Edits to a minibinder directed at a Sulfolobaceae toxin-antitoxin repressor

The target was the cytotoxic translational repressor of a toxin-antitoxin stability system from Sulfolobaceae, or possibly one domain of it.

Target sequence: MRGLNHYKLFLFKAPQRLRRESDKDYAYKILQLVSINLNLGKPLRYKIYNEGNYKKIHAITDKGLIIVKYVEEKEAIAIVKIRKQIRTRFRYFK

Starting binder sequence: HEEEENEELIEEVLDRIADILIEVFAENGMERLEVDVSVDPSKSQSIENLLKIVEAIVKALKKEGVSTEKVKEVAEEEIEVIVEELEQQ

Predicted complex (target, then binder):
């Protein structure tokens, strides 16, 4: 019974990008949408990576880690990694 | 060690499958897709775990009436690469 890993893949329709939004502005918009839908809290830090035709956002939120992959022209987002802190047993130090 | 390697392999395959899922998602005008699968990371059979994950994805696509051929093809290719890598050790 113990130690099962749960893998979740979510795909969503991407939000519209406004002409004035920089890549970073749009990435934050995506993260806000994802965080609301998955109850992951406020995005605190994130970086955008380009991988050929796809972009990735690696983000830390109040309640977890997210990796989001998207292609803007397809208006599609895939969340490829979620680490929720559902009552984490955080320790430590010495 | 084996648990960490299995998790990394699974995540790599999922990342590549996500590329195909984005294409399928867009082509079919989908609004949302959710796939949830549980695997035991302590098992030595990383291939078995990958097959369970692919099966869950295929099942979710079938529920939406969407063709699964592209996902199956990509998954088979990625699994073959992993099998070959394991055999070279």
């Amino acid at each position: 019974m113990r130690g099962l890993n749960h893998y979740k893949l979510f795909l969503f329709k991407a939000p519209q990008r406004l002409r004035r939004e920089s890549d970073k502005d749009y990435a934050y918009k995506i993260l806000q949408l994802v965080s609301i839908n998955l109850n992951l809290g406020k995005p605190l830090r994130y970086k955008i990576y380009n991988e050929g035709n796809y972009k990735k956002i690696h983000a830390i939120t109040d309640k977890g880690l997210i990796i989001v992959k998207y292609v803007e022209e397809k208006e599609a987002i895939a969340i490829v990694k979620i680490r929720k802190q559902i009552r984490t047993r955080f320790r430590y130090f010495k | 060690h084996e648990e960490e390697e299995n998790e990394e392999l699974i995540e790599e395959v999922l990342d590549r499958i996500a590329d195909i899922l984005i294409e399928v998602f867009a082509e079919n005008g989908m609004e949302r897709l959710e796939v949830d699968v549980s695997v035991d990371p302590s098992k030595s059979q990383s291939i078995e775990n990958l097959l369970k994950i692919v099966e869950a994805i295929v099942k979710a696509l079938k529920k939406e009436g969407v063709s699964t051929e592209k996902v199956k093809e990509v998954a088979e290719e990625e699994i073959e690469v992993i099998v070959e890598e394991l055999e070279q050790q």

All complexes were computed models, and all binding outcomes were predictions rather than measurements.

Trial 1. E11D/D19L/L33V was predicted to weaken binding, and the starting design remained the parent sequence. Binder Glu11 had formed salt bridges with target Lys81 and Arg83, whereas the shorter Asp11 reached only Lys81. Binder Leu19 still lay against target Tyr54 but gave up the salt bridge to Lys69, and Val33 kept the backbone pairing with target Leu11. The lost charge pairs may explain the decline, although no edit was tested alone.

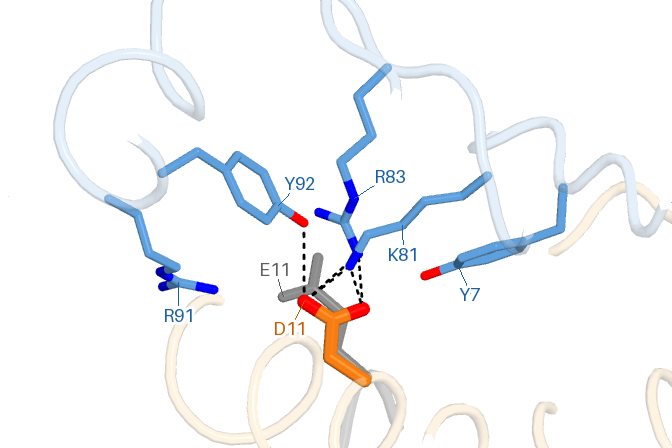
E11D, with the old side chain in gray, the new one in orange, and target residues including Lys81 and Arg83 in blue. Only one of the repeated predictions is pictured each time, with dashes for its possible hydrogen bonds; the text goes by what most predictions agree on, which may be fewer bonds.

Trial 2. For V81A, the modelled result was essentially unchanged binding, and the edit was not kept. Position 81, in the binder's third helix, made no steady contact with the target as either valine or alanine.

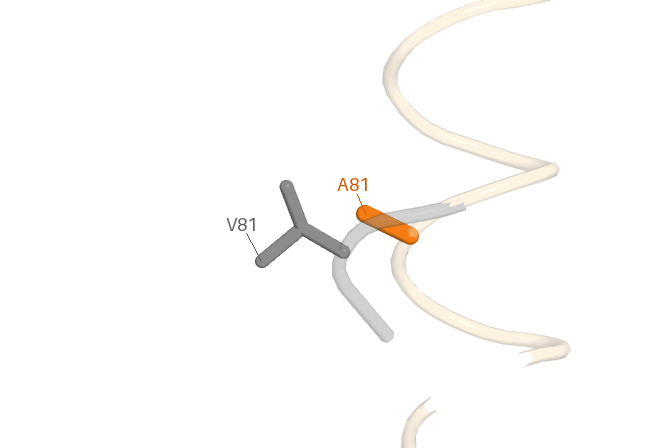
V81A, with no target residue near enough to be drawn.

Trial 3. E7F/E23Y/L33Y appeared in the models to impair binding and was set aside. In the binder's first helix, Phe7 traded a salt bridge with target Arg83 for contact with Asn5. Binder Tyr23 rested on target Tyr54 and Lys74 but lost the hydrogen bond to Tyr54, while Tyr33 preserved the strand pairing. Aromatic bulk may have been a poor substitute for the polar interactions.

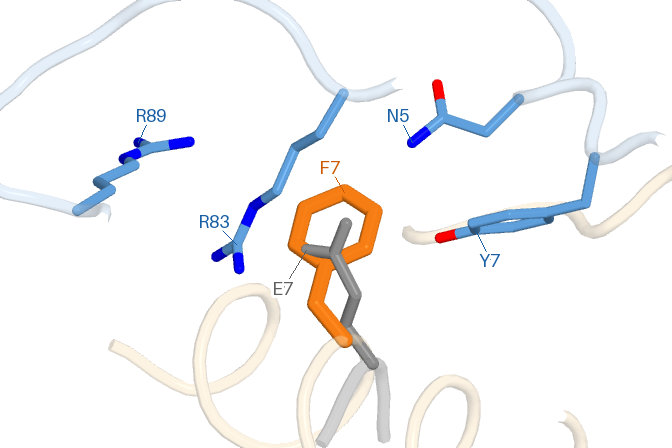
E7F beside target Asn5, Tyr7, Arg83 and Arg89.

Trial 4. With L21F, the binder was expected to hold the target more loosely, so the parent sequence stood. Binder Leu21, in the first helix, had fitted against target Leu9 and Leu11, but Phe21 touched only Leu11. Nearby binder Phe25 also lost contact with target Ala76. The rigid ring probably fitted this hydrophobic patch less well than leucine.

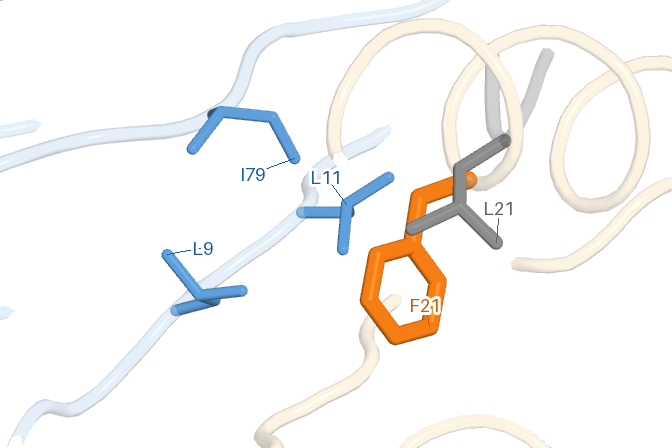
L21F beside target Leu9, Leu11 and Ile79.

Trial 5. L21K/E34A/D40E was predicted to weaken binding greatly and was discarded. The variant could not be placed reliably on the target, so its contacts were unknown. In the parent sequence, Leu21 had touched target Leu9 and Leu11, Glu34 had touched Phe10, and Asp40 had touched Leu4. A charge introduced at the hydrophobic position 21 was a plausible cause, but was not isolated.

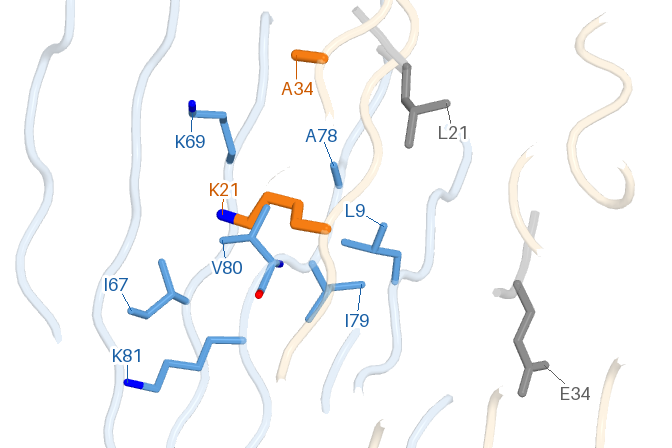
E34A and L21K laid onto the parent's pose, with target residues including Leu9, Ile67 and Ile79.

Trial 6. For L21Q/F25E/R32Y, the computed result was much poorer binding, and the parent sequence was retained. Again, no dependable binding position emerged. Polar side chains replaced both binder Leu21 and Phe25, the latter of which had covered target Leu11, Phe12 and Ala76. Removing this nonpolar surface probably mattered, though replacing Arg32, which had lain against target Phe12, may have contributed.

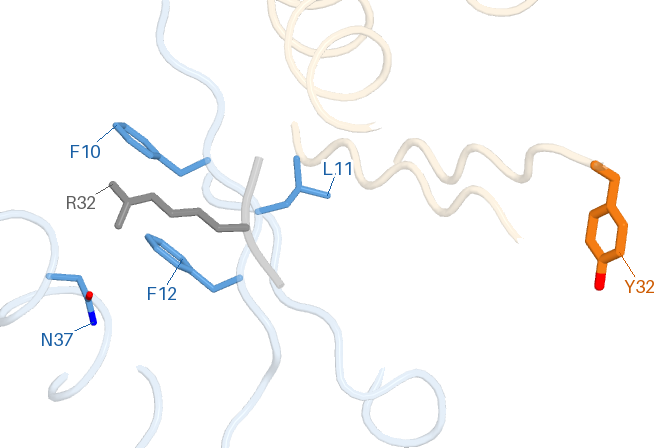
R32Y laid onto the parent's pose, with target Phe10, Leu11, Phe12 and Asn37.

Trial 7. I10V appeared to have little effect on predicted binding and was not adopted. Binder Val10, in the first helix, leaned on target Tyr7 as isoleucine had, suggesting that this contact did not need the extra carbon.

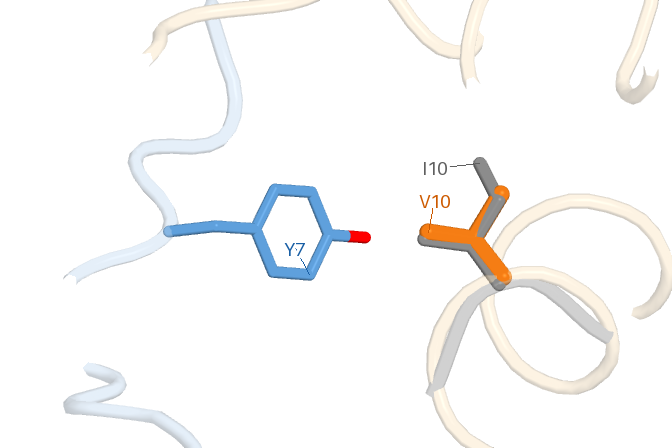
I10V beside target Tyr7.

Trial 8. With V37I, the binder was expected to hold the target more tightly, and this variant became the parent sequence. Position 37, in the binder's strand, kept its backbone hydrogen bonding to target Tyr7. Elsewhere, binder Glu8 and Glu11 gained contacts with target Arg91, and Glu11 also with Tyr92. Isoleucine suits a strand and offers more nonpolar surface than valine, which may have improved the fit, but the unchanged local contacts did not establish this.

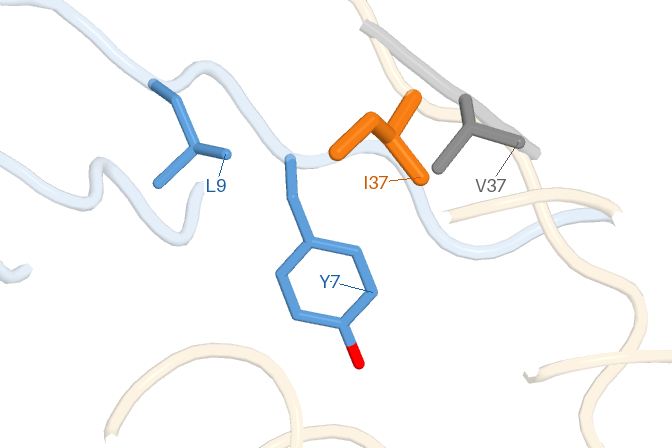
V37I beside target Tyr7 and Leu9.

Trial 9. E11V/L14I/I22D was predicted to weaken binding sharply and was not carried forward. The binder shifted on the target. Its Val11 lost the polar contacts with target Arg91 and Tyr92, while Ile14 lay against Tyr7, Leu9 and Ile79. Binder Ile22 had been seated against target Lys69, Lys74 and Ala78, but Asp22 only grazed Leu11 and Ile77. A short, charged side chain was probably ill suited to that packing role.

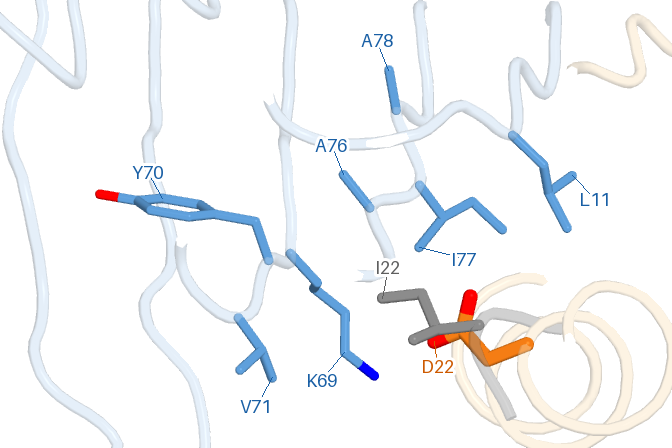
I22D with target residues including Leu11, Lys69, Ile77 and Ala78.

Trial 10. For A26R, the modelled result was improved binding, and the edit entered the parent sequence. Late in the binder's first helix, Ala26 had touched target Lys74, whereas Arg26 lay against Glu75. Its length and positive charge may have suited this acidic neighbor, although no salt bridge was seen. Binder Glu7 gained a salt bridge with target Lys81, and Glu11 a hydrogen bond to Tyr7. The contacts with target Arg91 and Tyr92 disappeared, suggesting that they were dispensable.

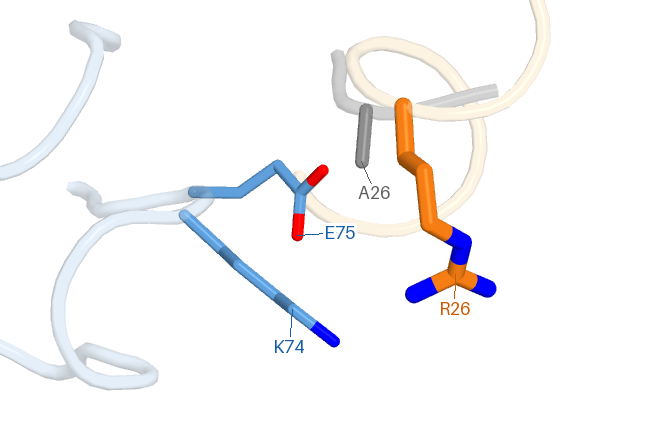
A26R beside target Lys74 and Glu75.

Trial 11. I10V/D36N/S38P appeared in the models to impair binding severely and was dropped. Binder Val10 still touched target Tyr7, and that edit had been neutral in trial 7, which pointed to the strand edits. Binder Asn36 lost the salt bridge to target Lys8, and Pro38 lost the hydrogen bond to His6. Proline also fits strands poorly and may have distorted this one, but the two effects could not be separated.

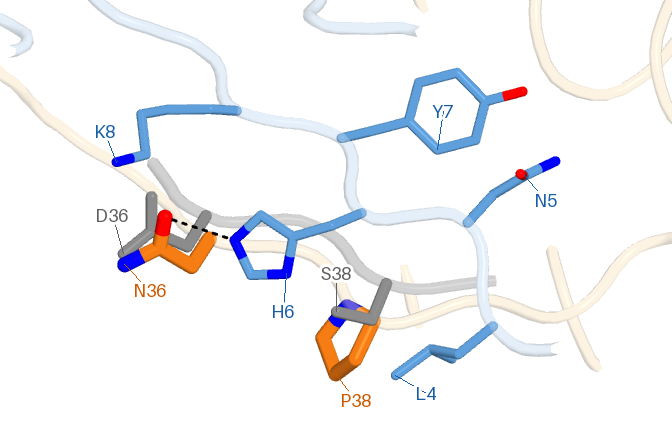
D36N and S38P with target Leu4, Asn5, His6, Tyr7 and Lys8.

Trial 12. With P41L, the binder was expected to hold the target about as well as the parent sequence, which was retained. Both side chains rested on target Asn5 from the loop following the binder's strand, so proline's rigidity seemed unnecessary there.

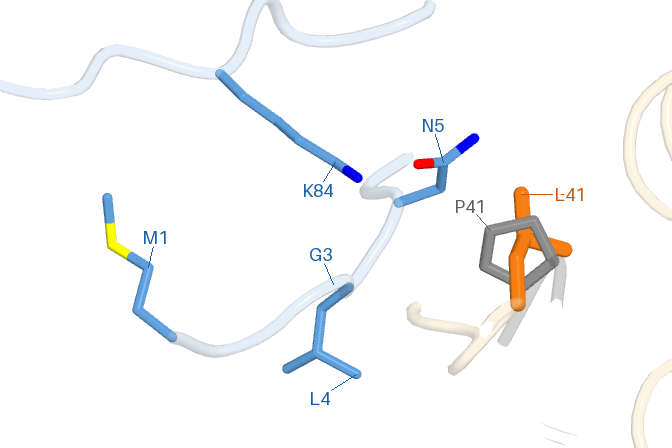
P41L with target residues including Leu4, Asn5 and Lys84.

Trial 13. E7S/L14Y/D19L was predicted to weaken binding greatly and was not kept. Binder Ser7 lost the contacts with target Asn5 and Lys81, and Leu19 again gave up the salt bridge to Lys69. Binder Leu14 had nestled against target Tyr7 and Ile79, whereas Tyr14 only brushed Tyr7, from which binder Ile10 and Glu11 also withdrew. The larger ring may have pried the first helix away, compounding the polar losses.

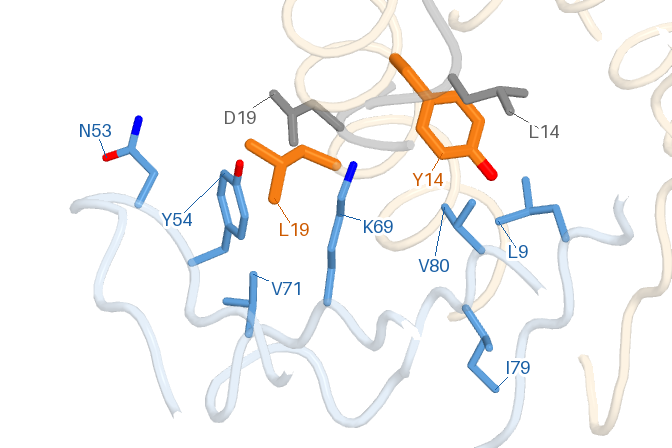
L14Y and D19L with target residues including Leu9, Tyr54, Lys69 and Ile79.

Trial 14. For E31T, the computed result was essentially unaffected binding, and the parent sequence stood. In the loop preceding the binder's strand, Thr31 exchanged a salt bridge with target Lys13 for glancing contacts. This peripheral charge pair evidently added little.

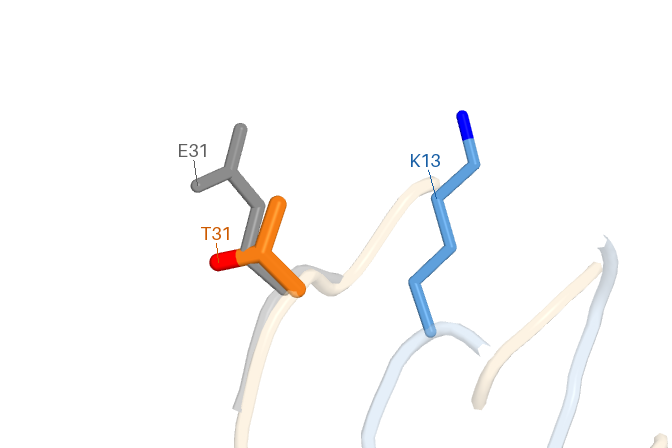
E31T beside target Lys13.

Trial 15. L86A appeared to have no appreciable effect on predicted binding and was not adopted. Like position 81, this site in the binder's third helix lacked steady contact with the target before and after the edit.

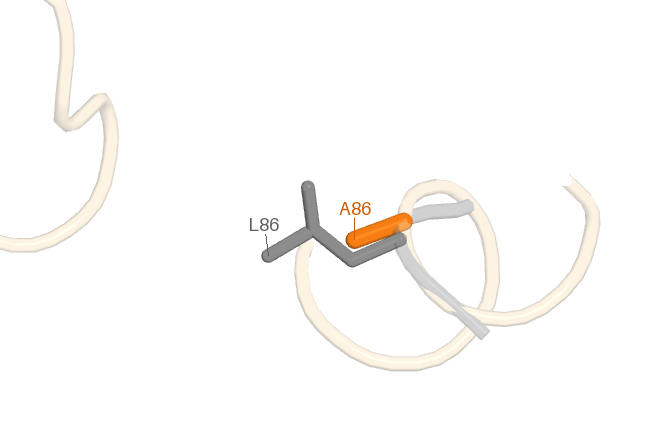
L86A, with no target residue near enough to be drawn.

Trial 16. With E3R, the binder was expected to hold the target much as before, so the parent sequence was unchanged. Neither side chain at the start of the binder's first helix engaged the target consistently, which probably explained the tolerance of a charge reversal.

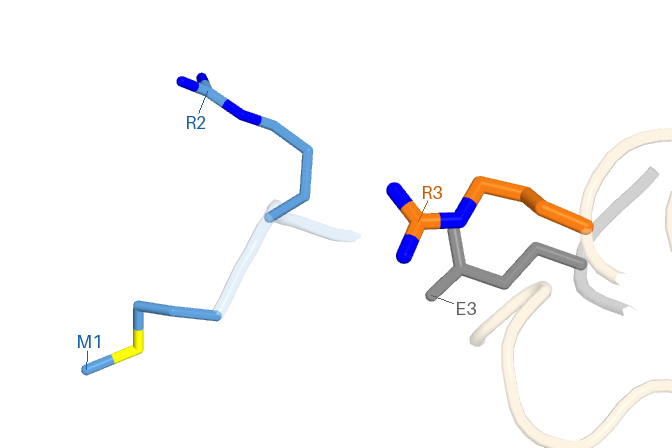
E3R near target Met1 and Arg2.

Trial 17. E11L/V39N/A75L was predicted to strengthen binding, and all three edits passed into the parent sequence. Binder Leu11 stayed against target Tyr7 but gave up a hydrogen bond to it and a salt bridge to Lys81. Binder Asn39 kept the backbone pairing with target Asn5 while losing contact with Tyr7, and binder Leu75 made no steady target contact. Elsewhere, binder Val35 gained contact with target Leu9. Leucine may have suited the aromatic ring better than glutamate, but no edit could be credited individually.

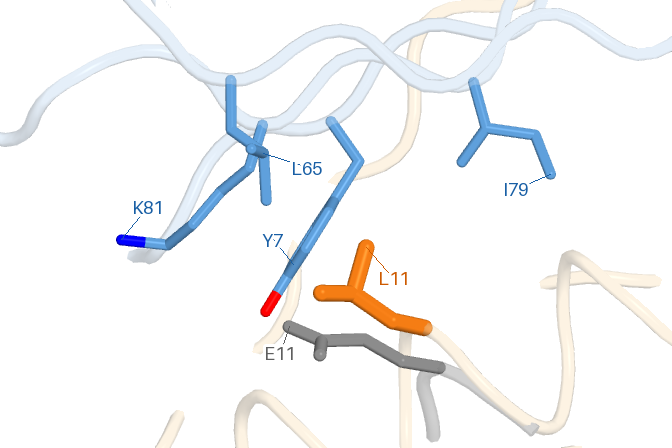
E11L beside target Tyr7, Leu65, Ile79 and Lys81.

Trial 18. For R26S, the modelled result was much poorer binding, and Arg26 was retained. Binder Ser26 hydrogen-bonded to the backbone of target Lys74 but lost the contact with Glu75. Further along the helix, binder Leu14 slipped off target Leu9 and Ile79 and touched Val80. Together with the alanine comparison in trial 10, this suggested that a long, basic side chain seated the helix better than a small one.

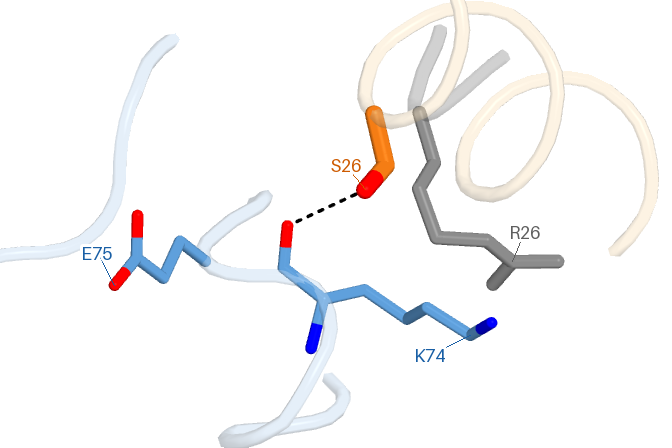
R26S beside target Lys74 and Glu75.

Trial 19. L11V/E34P/N39Y appeared in the models to impair binding and was set aside. Binder Val11 made only marginal contact with target Tyr7, although Tyr39 gained contact with that ring and kept its backbone pairing. Binder Pro34 lost the salt bridge to target Lys8 and the close packing against Phe10 and Leu38. Both the shorter side chain at position 11 and the proline in the strand may have contributed.

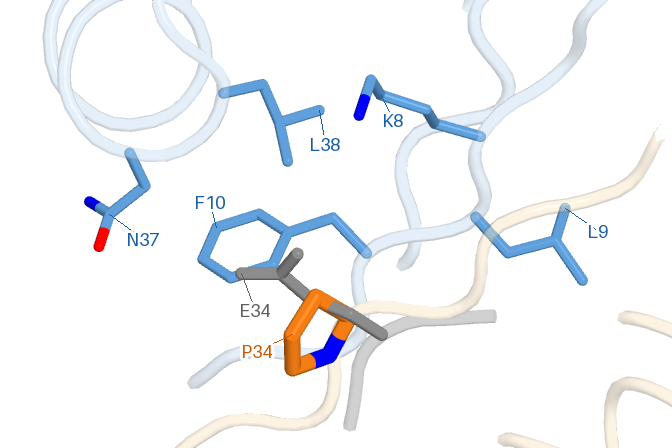
E34P with target Lys8, Leu9, Phe10, Asn37 and Leu38.

The best design overall came from trial 17 and carried E11L/A26R/V37I/V39N/A75L. It was predicted to bind far better than the starting design, and its interface was modelled with confidence.

Final binder sequence: HEEEENEELILEVLDRIADILIEVFRENGMERLEVDISNDPSKSQSIENLLKIVEAIVKALKKEGVSTEKVKEVLEEEIEVIVEELEQQ

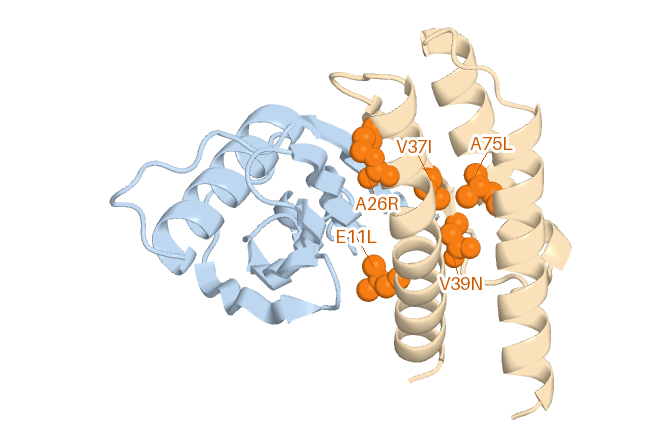
The final complex, with the target in pale blue, the binder in pale orange, and the side chains that differ from the start as orange spheres.

The predictions favored a binder that paired a strand with the target's strand and laid a helix over the adjoining hydrophobic face. Binder positions 33, 35, 37 and 39 hydrogen-bonded through their backbones to target Leu11, Leu9, Tyr7 and Asn5, respectively. Isoleucine was preferred to valine at position 37, and in the final model it lay against target Tyr7 and Leu9. Between these positions, the favored designs kept acidic residues at 34 and 36 for target Lys8, and serine at 38 for His6.

On the helix, the predictions favored aliphatic side chains at binder positions 10, 14, 21 and 22, and phenylalanine at 25, covering target Tyr7, Leu9, Leu11, Phe12, Ile77 and Ile79. Leucine at 11 was also favored, though only tested with other edits. Arginine at 26, against target Glu75, had the clearest support from single edits. Binder Asp15 and Asp19 supplied salt bridges to target Lys69, and Asp15 also to Lys56. Binder positions 3, 31, 41, 81 and 86 tolerated the substitutions tried.

The predictions disfavored phenylalanine at binder position 21 and a small residue at 26. On the weaker evidence of combined edits, they also argued against polar or charged residues at 21, 22 and 25, tyrosine at 14, loss of the acid at 19, and proline within the pairing strand.